# Side-chain requirements of a minibinder for a bacterial four-helix bundle protein

The binder covers a mostly helical surface of its target, a bacterial four-helix bundle protein. Hydrophobic and small residues occupy the middle of this surface, with charged side chains and a loop toward either end. The binder has 77 residues, arranged as two helices joined by a loop.

Target sequence: MQTQNNKKKDIKQRTFEFSLKIIQFISKLPSQKIYWSLGDQLLRSGTGIGANIIEGQGSSSKKEFINFIRIAFKSAKETEYWLKLFKESKLTTNSELDILVQESIEITKILNSSILTLKANNK

Starting binder sequence: MSLKEVKKEIRILKTKIDLYENFIEAFKEKMKKKKGSGSDDDFNPDNAESMIELLESFADDYKKELKKLEKEEKKLQ

This is the structural model for those sequences.
């Protein structure tokens, strides 16, 4: 069976879709302040991943581009932290939470690999 | 800031504003589909409105910065 060429999405599209899933997750949280306070933090870091990748596209140098990818990486690590906090605190039991945690880990790995590759080619 | 740097930042801000407006539109489309299903056990209109307001506040922060930079651009031209 022939595999489709588009099984893996580019990181820009993947982080956009991840942001939409984060937005969906937060919108399903109970409306109490504690949930939406944490949800606000998760929203900022989660949507910030793609936002920093887009900002990097305006870079005038490779060094500047790498710096924006580093910021996106930090946002991905922060997002992973907030998602794990929701999971471990049992503030919500949402089946999509495990999927989101795993996706944040995968995005983090992709961004780290990109940083290493870009730095290695800058010899 | 030089005129060239101001123009670059204006482009970036416009792109970020567009990004969050795209998030809002995508979210609204999902909410229309869930409302129409009649079996959305997690649908909450108040939460949907709160999410849209929060995303709009992010875009509005960028719009405020954009206005400042557009004034600076005019001064430099």
């Amino acid at each position: 069976m022939q595999t489709q060429n588009n099984k893996k999405k580019d990181i820009k599209q993947r982080t956009f879709e991840f942001s939409l899933k984060i937005i969906q997750f937060i919108s399903k949280l109970p409306s109490q302040k504690i949930y939406w306070s944490l949800g606000d933090q998760l929203l900022r870091s989660g949507t910030g991943i793609g936002a920093n990748i887009i900002e990097g596209q305006g870079s005038s140098s490779k060094k500047e581009f790498i710096n924006f990818i580093r910021i996106a990486f930090k946002s991905a690590k922060e997002t992973e932290y907030w998602l794990k906090l929701f999971k471990e605190s049992k503030l919500t039991t949402n089946s999509e939470l495990d999927i989101l945690v795993q996706e944040s880990i995968e995005i983090t790995k992709i961004l780290n690999s990109s940083i290493l590759t870009l730095k290695a080619n800058n010899k | 800031m030089s005129l060239k740097e101001v123009k670059k930042e204006i482009r970036i801000l416009k792109t970020k504003i567009d990004l969050y407006e795209n998030f809002i539109e995508a979210f609204k489309e999902k909410m229309k589909k869930k409302k129409g299903s009649g079996s959305d056990d997690d649908f909450n209109p108040d939460n949907a409105e709160s999410m849209i307001e929060l995303l709009e506040s992010f875009a509005d922060d960028y719009k405020k910065e954009l206005k400042k930079l557009e004034k600076e651009e005019k001064k430099l031209q």

All structures and outcomes here are computed predictions, plausible but untested by experiment.

## Variant 1

Y20F + E70K is predicted to bind far more weakly than the starting design. In helix 1, binder Tyr20 rests against target Thr47 and hydrogen-bonds to it, whereas binder Glu70 has no lasting contact. The variant cannot be placed reliably, but loss of the tyrosine hydroxyl is the likelier cause.

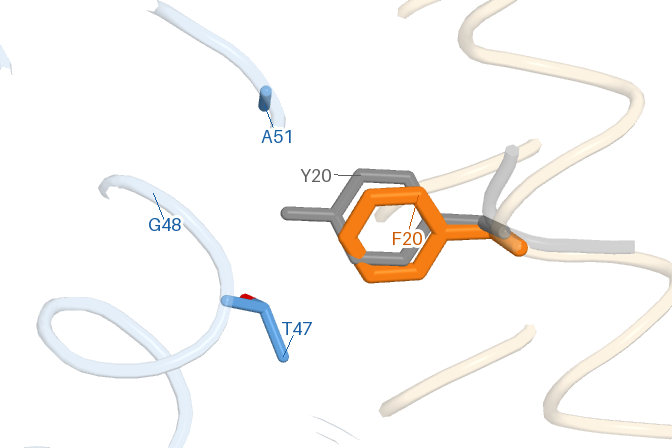
Y20F near target Thr47, Gly48 and Ala51, with the old side chain gray, the new one orange and target residues blue. Dashes in these pictures mark polar contacts in a single prediction; the text follows the consensus of the predictions, so the two can differ.

## Variant 2

With L19F + S50A, computed binding goes down sharply. Binder Leu19 originally fits against target Phe16, Ala51 and Ile54, and binder Ser50 against target Trp36. No dependable arrangement emerges afterward, perhaps because a rigid ring cannot fit the leucine's space.

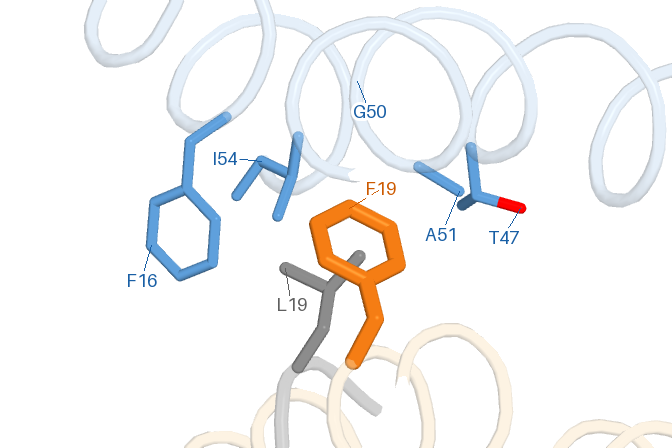
L19F among target Phe16, Thr47, Gly50, Ala51 and Ile54.

## Variant 3

E9R + D46E is predicted to strengthen binding and becomes the running best. Binder Glu9 lies near the similarly charged target Glu55, with which the new arginine forms a salt bridge. In helix 2, binder position 46 goes from no stable contact to grazing target Ser31. Relief of charge repulsion probably contributes, although neither edit is tested alone.

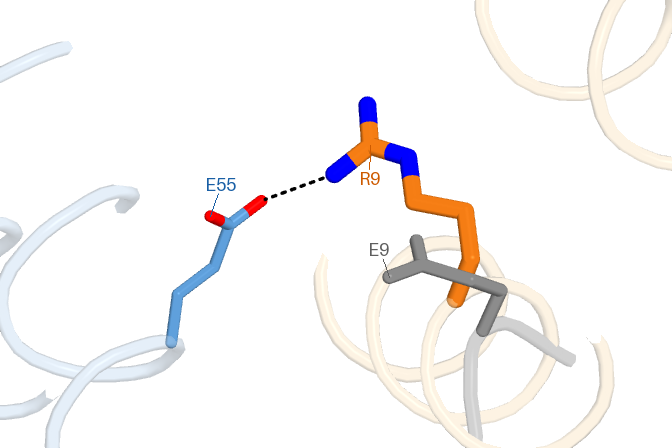
E9R beside target Glu55.

## Variant 4

F23M + F58Q is predicted to destabilize the complex. Binder Phe23 lies among target Phe16, Ser19, Ile23 and Thr47, and methionine trades Ser19 for Leu20. Binder Phe58 covers target Leu43 and Arg44, which glutamine only brushes. Either ring may provide packing that its replacement cannot match.

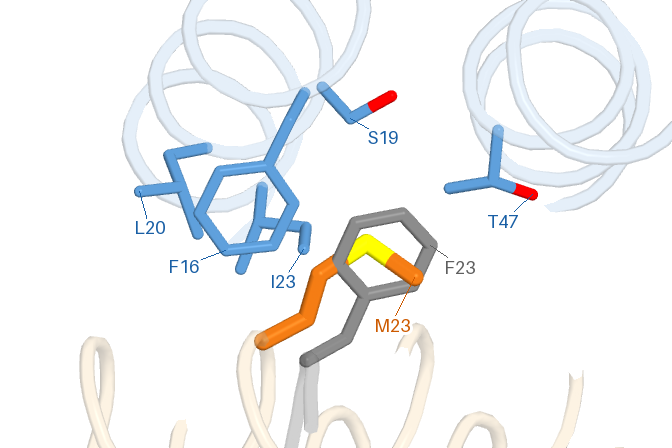
F23M among target Phe16, Ser19, Leu20, Ile23 and Thr47.

## Variant 5

K16N + F23D is predicted to weaken binding greatly, leaving no trustworthy model of the complex. Asparagine lacks the charge that pairs binder Lys16 with target Glu55. Aspartate at binder position 23 would bring a charge into largely nonpolar surroundings, which is presumably costly.

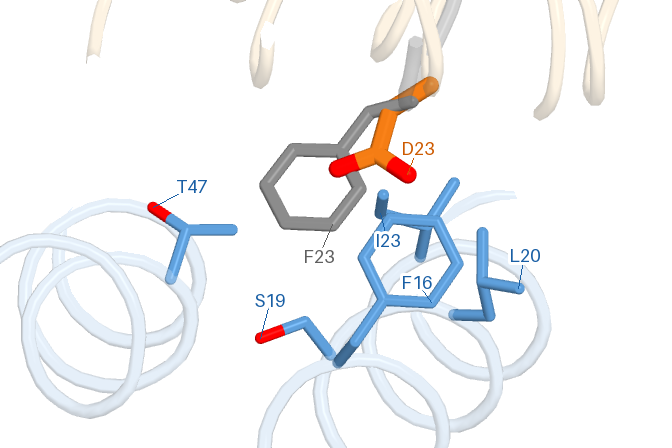
F23D laid onto the earlier design's pose, with target Phe16, Ser19, Leu20, Ile23 and Thr47.

## Variant 6

K7R + K64A leaves computed binding about the same and is not retained. Neither binder position engages the target consistently, before or after the edits.

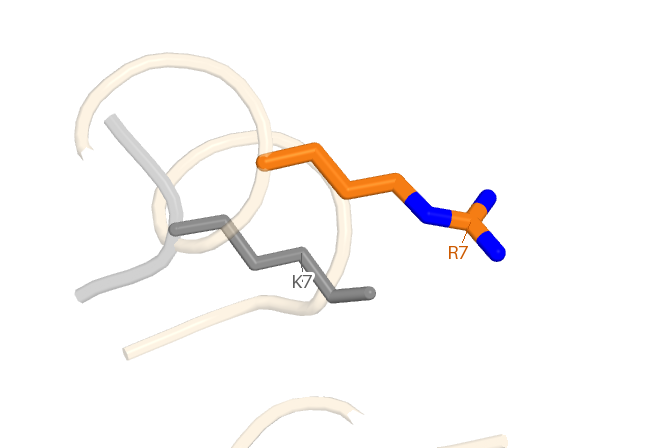
K7R, with no target residue close enough to draw.

## Variant 7

For L19M + F23W + N44L, computed binding goes far down. Binder Met19 touches target Gly50 and Ile54 but loses the leucine's contacts with target Phe16 and Ala51. Binder Trp23 keeps the phenylalanine's partners, adding target Leu20 and a hydrogen bond to the backbone of target Phe16. The binder's loop position 44 remains marginal. Lost leucine packing or strain from the larger ring may outweigh the added contacts.

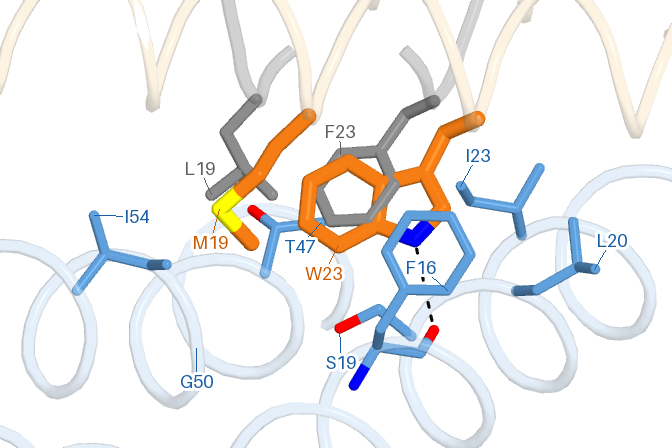
F23W and L19M with target Phe16, Ser19, Leu20, Ile23, Thr47, Gly50 and Ile54.

## Variant 8

F23I + F27Y is predicted to bind much more weakly, and its placement is uncertain. Both original binder rings meet target Ile23, with Phe27 also reaching target Ser27. Branched isoleucine may fill a flat ring's site poorly, though the added hydroxyl is not excluded as a cause here.

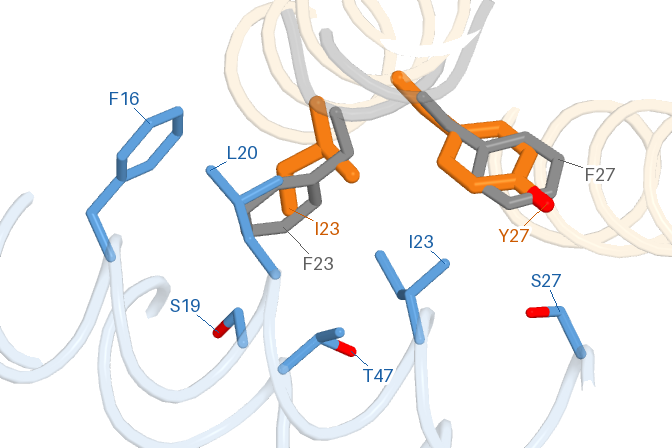
F23I and F27Y with target Phe16, Ser19, Leu20, Ile23, Ser27 and Thr47.

## Variant 9

I12Y + A26Y + N47G is predicted to destabilize the complex severely. In the running best, binder Ile12 meets target Glu55, binder Ala26 meets target Leu20, and binder Asn47 hydrogen-bonds to the target backbone at Ser27 and Leu29. The bulky tyrosines may crowd the interface, but there is no reliable structure to confirm this.

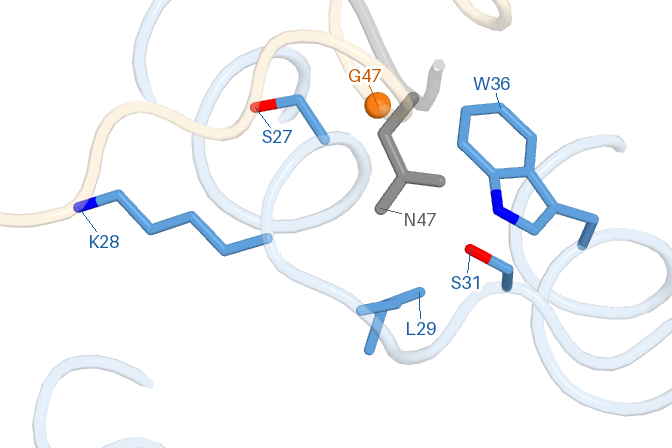
N47G laid onto the earlier design's pose, with target Ser27, Lys28, Leu29, Ser31 and Trp36.

## Variant 10

With K30L + L54K, computed binding goes down. Binder position 30 lies against target Gln24 as either lysine or leucine. In helix 2, binder Lys54 keeps the leucine's contacts with target Asp40 and Leu43 and adds a salt bridge to Asp40, but no longer reaches target Trp36. These contacts do not settle which edit causes the loss.

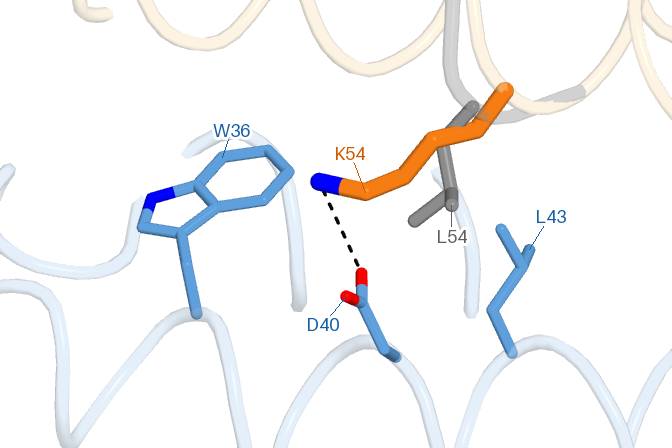
L54K near target Trp36, Asp40 and Leu43.

## Variant 11

R9P + L54A + F58M has little net effect on predicted binding and is not carried forward. Binder Pro9 gives up the salt bridge to target Glu55, and binder Ala54 scarcely reaches target Asp40 and Leu43. Binder Met58 preserves the ring's contacts, while binder Glu46 gains a hydrogen bond to target Ser31, possibly compensating. At binder position 9, removing the acid may matter more than forming the bridge.

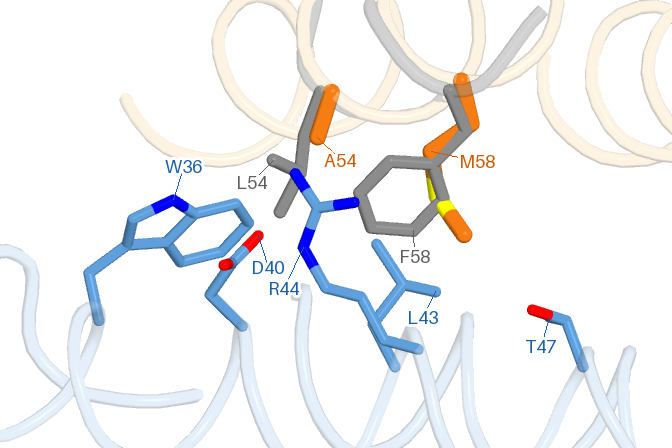
F58M and L54A with target Trp36, Asp40, Leu43, Arg44 and Thr47.

## Variant 12

I12V + F23M is predicted to bind more weakly. Binder Val12 still meets target Glu55, and binder Met23 retains the ring's partners while adding target Leu20. A hydrogen bond to the backbone of target Ser27 shifts from binder Asn47 to Asn44. Both variants containing Met23 lose ground, suggesting that a flexible chain fills this site less well than phenylalanine.

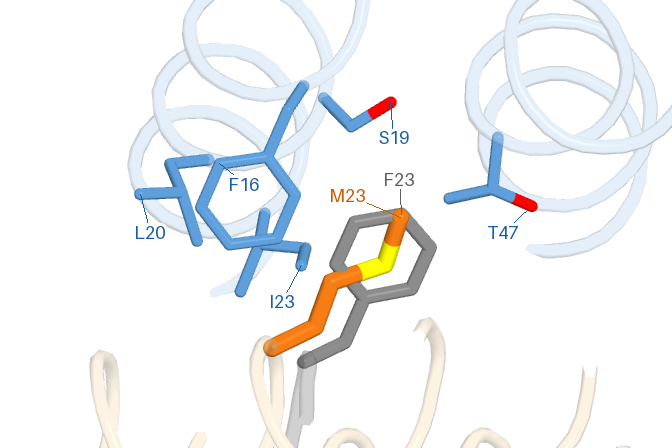
F23M with target Phe16, Ser19, Leu20, Ile23 and Thr47.

## Variant 13

For T15Y + L19T + D42S, computed binding goes down steeply. Binder position 15 loses target Ile54, and binder Thr19 retains only target Phe16. Binder Ser42 merely skims target Lys28, against which the aspartate rests, and binder Met51 parts from target Trp36. Uncovering the hydrophobic patch around target Ile54 is a plausible cause.

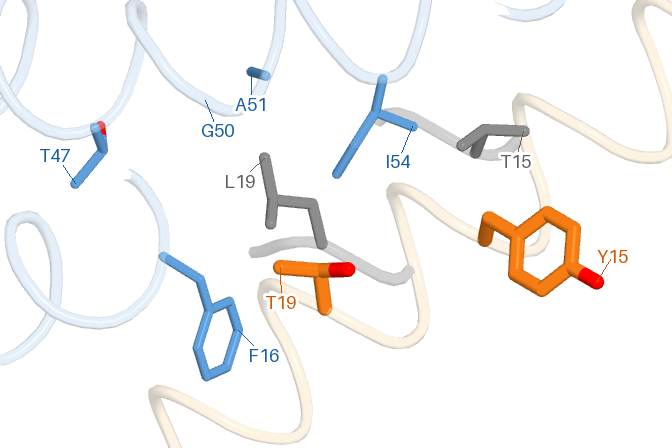
L19T and T15Y with target Phe16, Thr47, Gly50, Ala51 and Ile54.

## Variant 14

L19F + L54V is predicted to weaken binding drastically, and no dependable complex results. The edits replace the binder leucines that cover target Phe16, Ala51 and Ile54 on one side and target Trp36, Asp40 and Leu43 on the other. Because variant 2 shares both L19F and this outcome, the ring is the likelier cause.

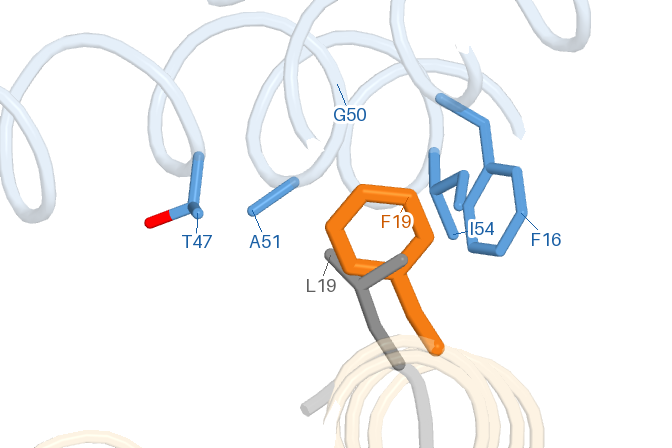
L19F near target Phe16, Thr47, Gly50, Ala51 and Ile54.

## Variant 15

After F27Y + K34L + D42R, computed binding is essentially unchanged, and the running best stands. Binder Tyr27 keeps the contacts with target Ile23 and Ser27, which points to F23I as the probable liability in variant 8. Target Lys28 loses both a repulsive neighbour, binder Lys34, and a packing partner, binder Asp42, and these effects may cancel.

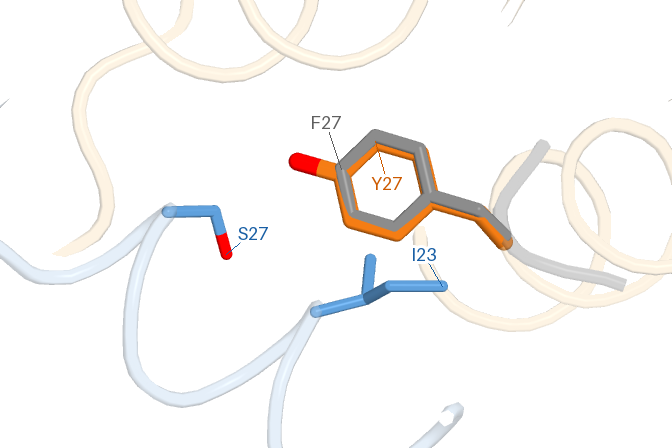
F27Y beside target Ile23 and Ser27.

## Variant 16

K33E + S50R + L54K is predicted to stabilize the complex and becomes the running best. Binder Arg50 lies against target Trp36, as the serine does, and both it and binder Lys54 form salt bridges with target Asp40. Binder position 33 stays out of steady contact. Nearby contacts rearrange, with binder Phe27 reaching target Gln24 and binder Asn47 and Met51 losing their packing against target Trp36. Since L54K also appears in variant 10, that edit is no guarantee of a gain; arginine may help by engaging both the ring and the acid.

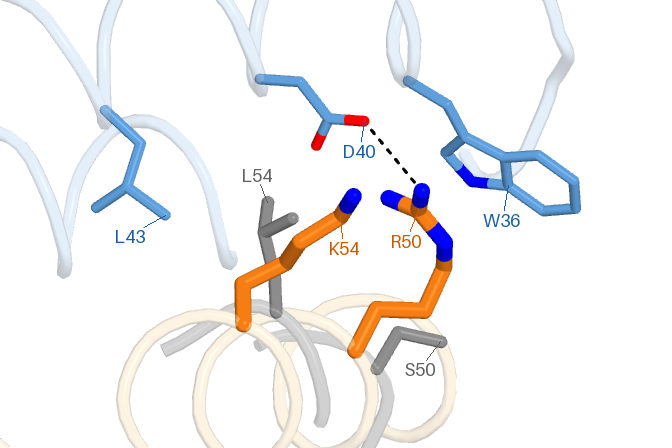
L54K and S50R with target Trp36, Asp40 and Leu43.

## Variant 17

K8R + N47G is predicted to bind more tightly and is retained. Binder Arg8 keeps the lysine's hydrogen bond to the backbone of target Gly58, exchanges a hydrogen bond to target Ser60 for packing along Ser59 and Ser60, and forms a salt bridge with target Glu64. Binder Gly47 gives up the asparagine's hydrogen bonds, but binder Asn44 takes over the one to the backbone of target Leu29. Arginine's longer reach may supply the gain, although the two edits are not separated.

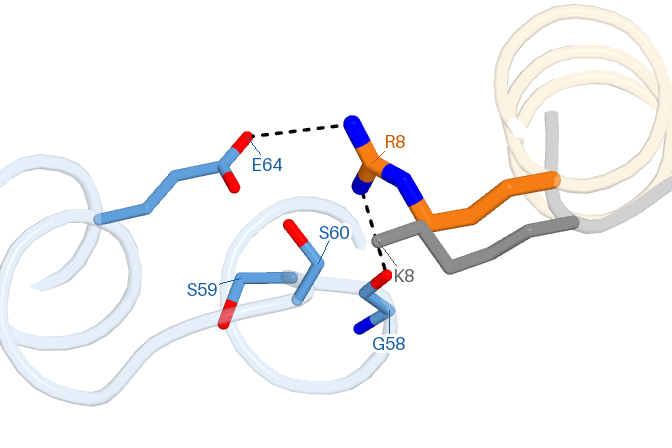
K8R near target Gly58, Ser59, Ser60 and Glu64.

## What the predictions favor

Variant 17 is the best design overall. It carries K8R + E9R + K33E + D46E + N47G + S50R + L54K and is predicted to bind far more tightly than the starting design, with a confidently modelled interface.

Final binder sequence: MSLKEVKRRIRILKTKIDLYENFIEAFKEKMKEKKGSGSDDDFNPEGAERMIEKLESFADDYKKELKKLEKEEKKLQ

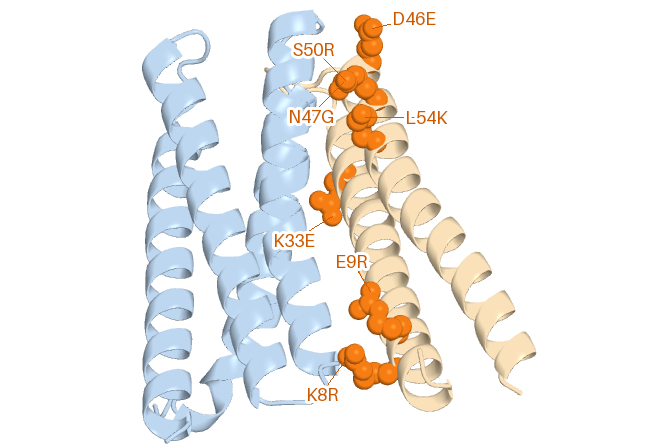
The final complex, with the target pale blue, the binder pale orange and side chains that differ from the start as orange spheres.

The predictions favor keeping the closely fitted centre of the interface: binder Leu19 against target Phe16, Ala51 and Ile54, binder Tyr20 hydrogen-bonded to target Thr47, and binder Phe23 between target Phe16 and Ile23. Binder Phe27, Met51, Leu55 and Phe58 extend this nonpolar cover over target Ile23 and Leu43, with tyrosine apparently tolerated at 27 and methionine at 58.

At the edges, they favor long, positively charged side chains opposite the target's acids: binder Arg8 for target Glu64, binder Arg9 and Lys16 for target Glu55, and binder Arg50 and Lys54 for target Asp40. They disfavor an acid at binder position 9, a different size, shape or polarity at 19 or 23, loss of the hydroxyl at 20, and possibly bulky rings at 12, 15 or 26. Because every variant combines edits, each of these preferences remains an inference.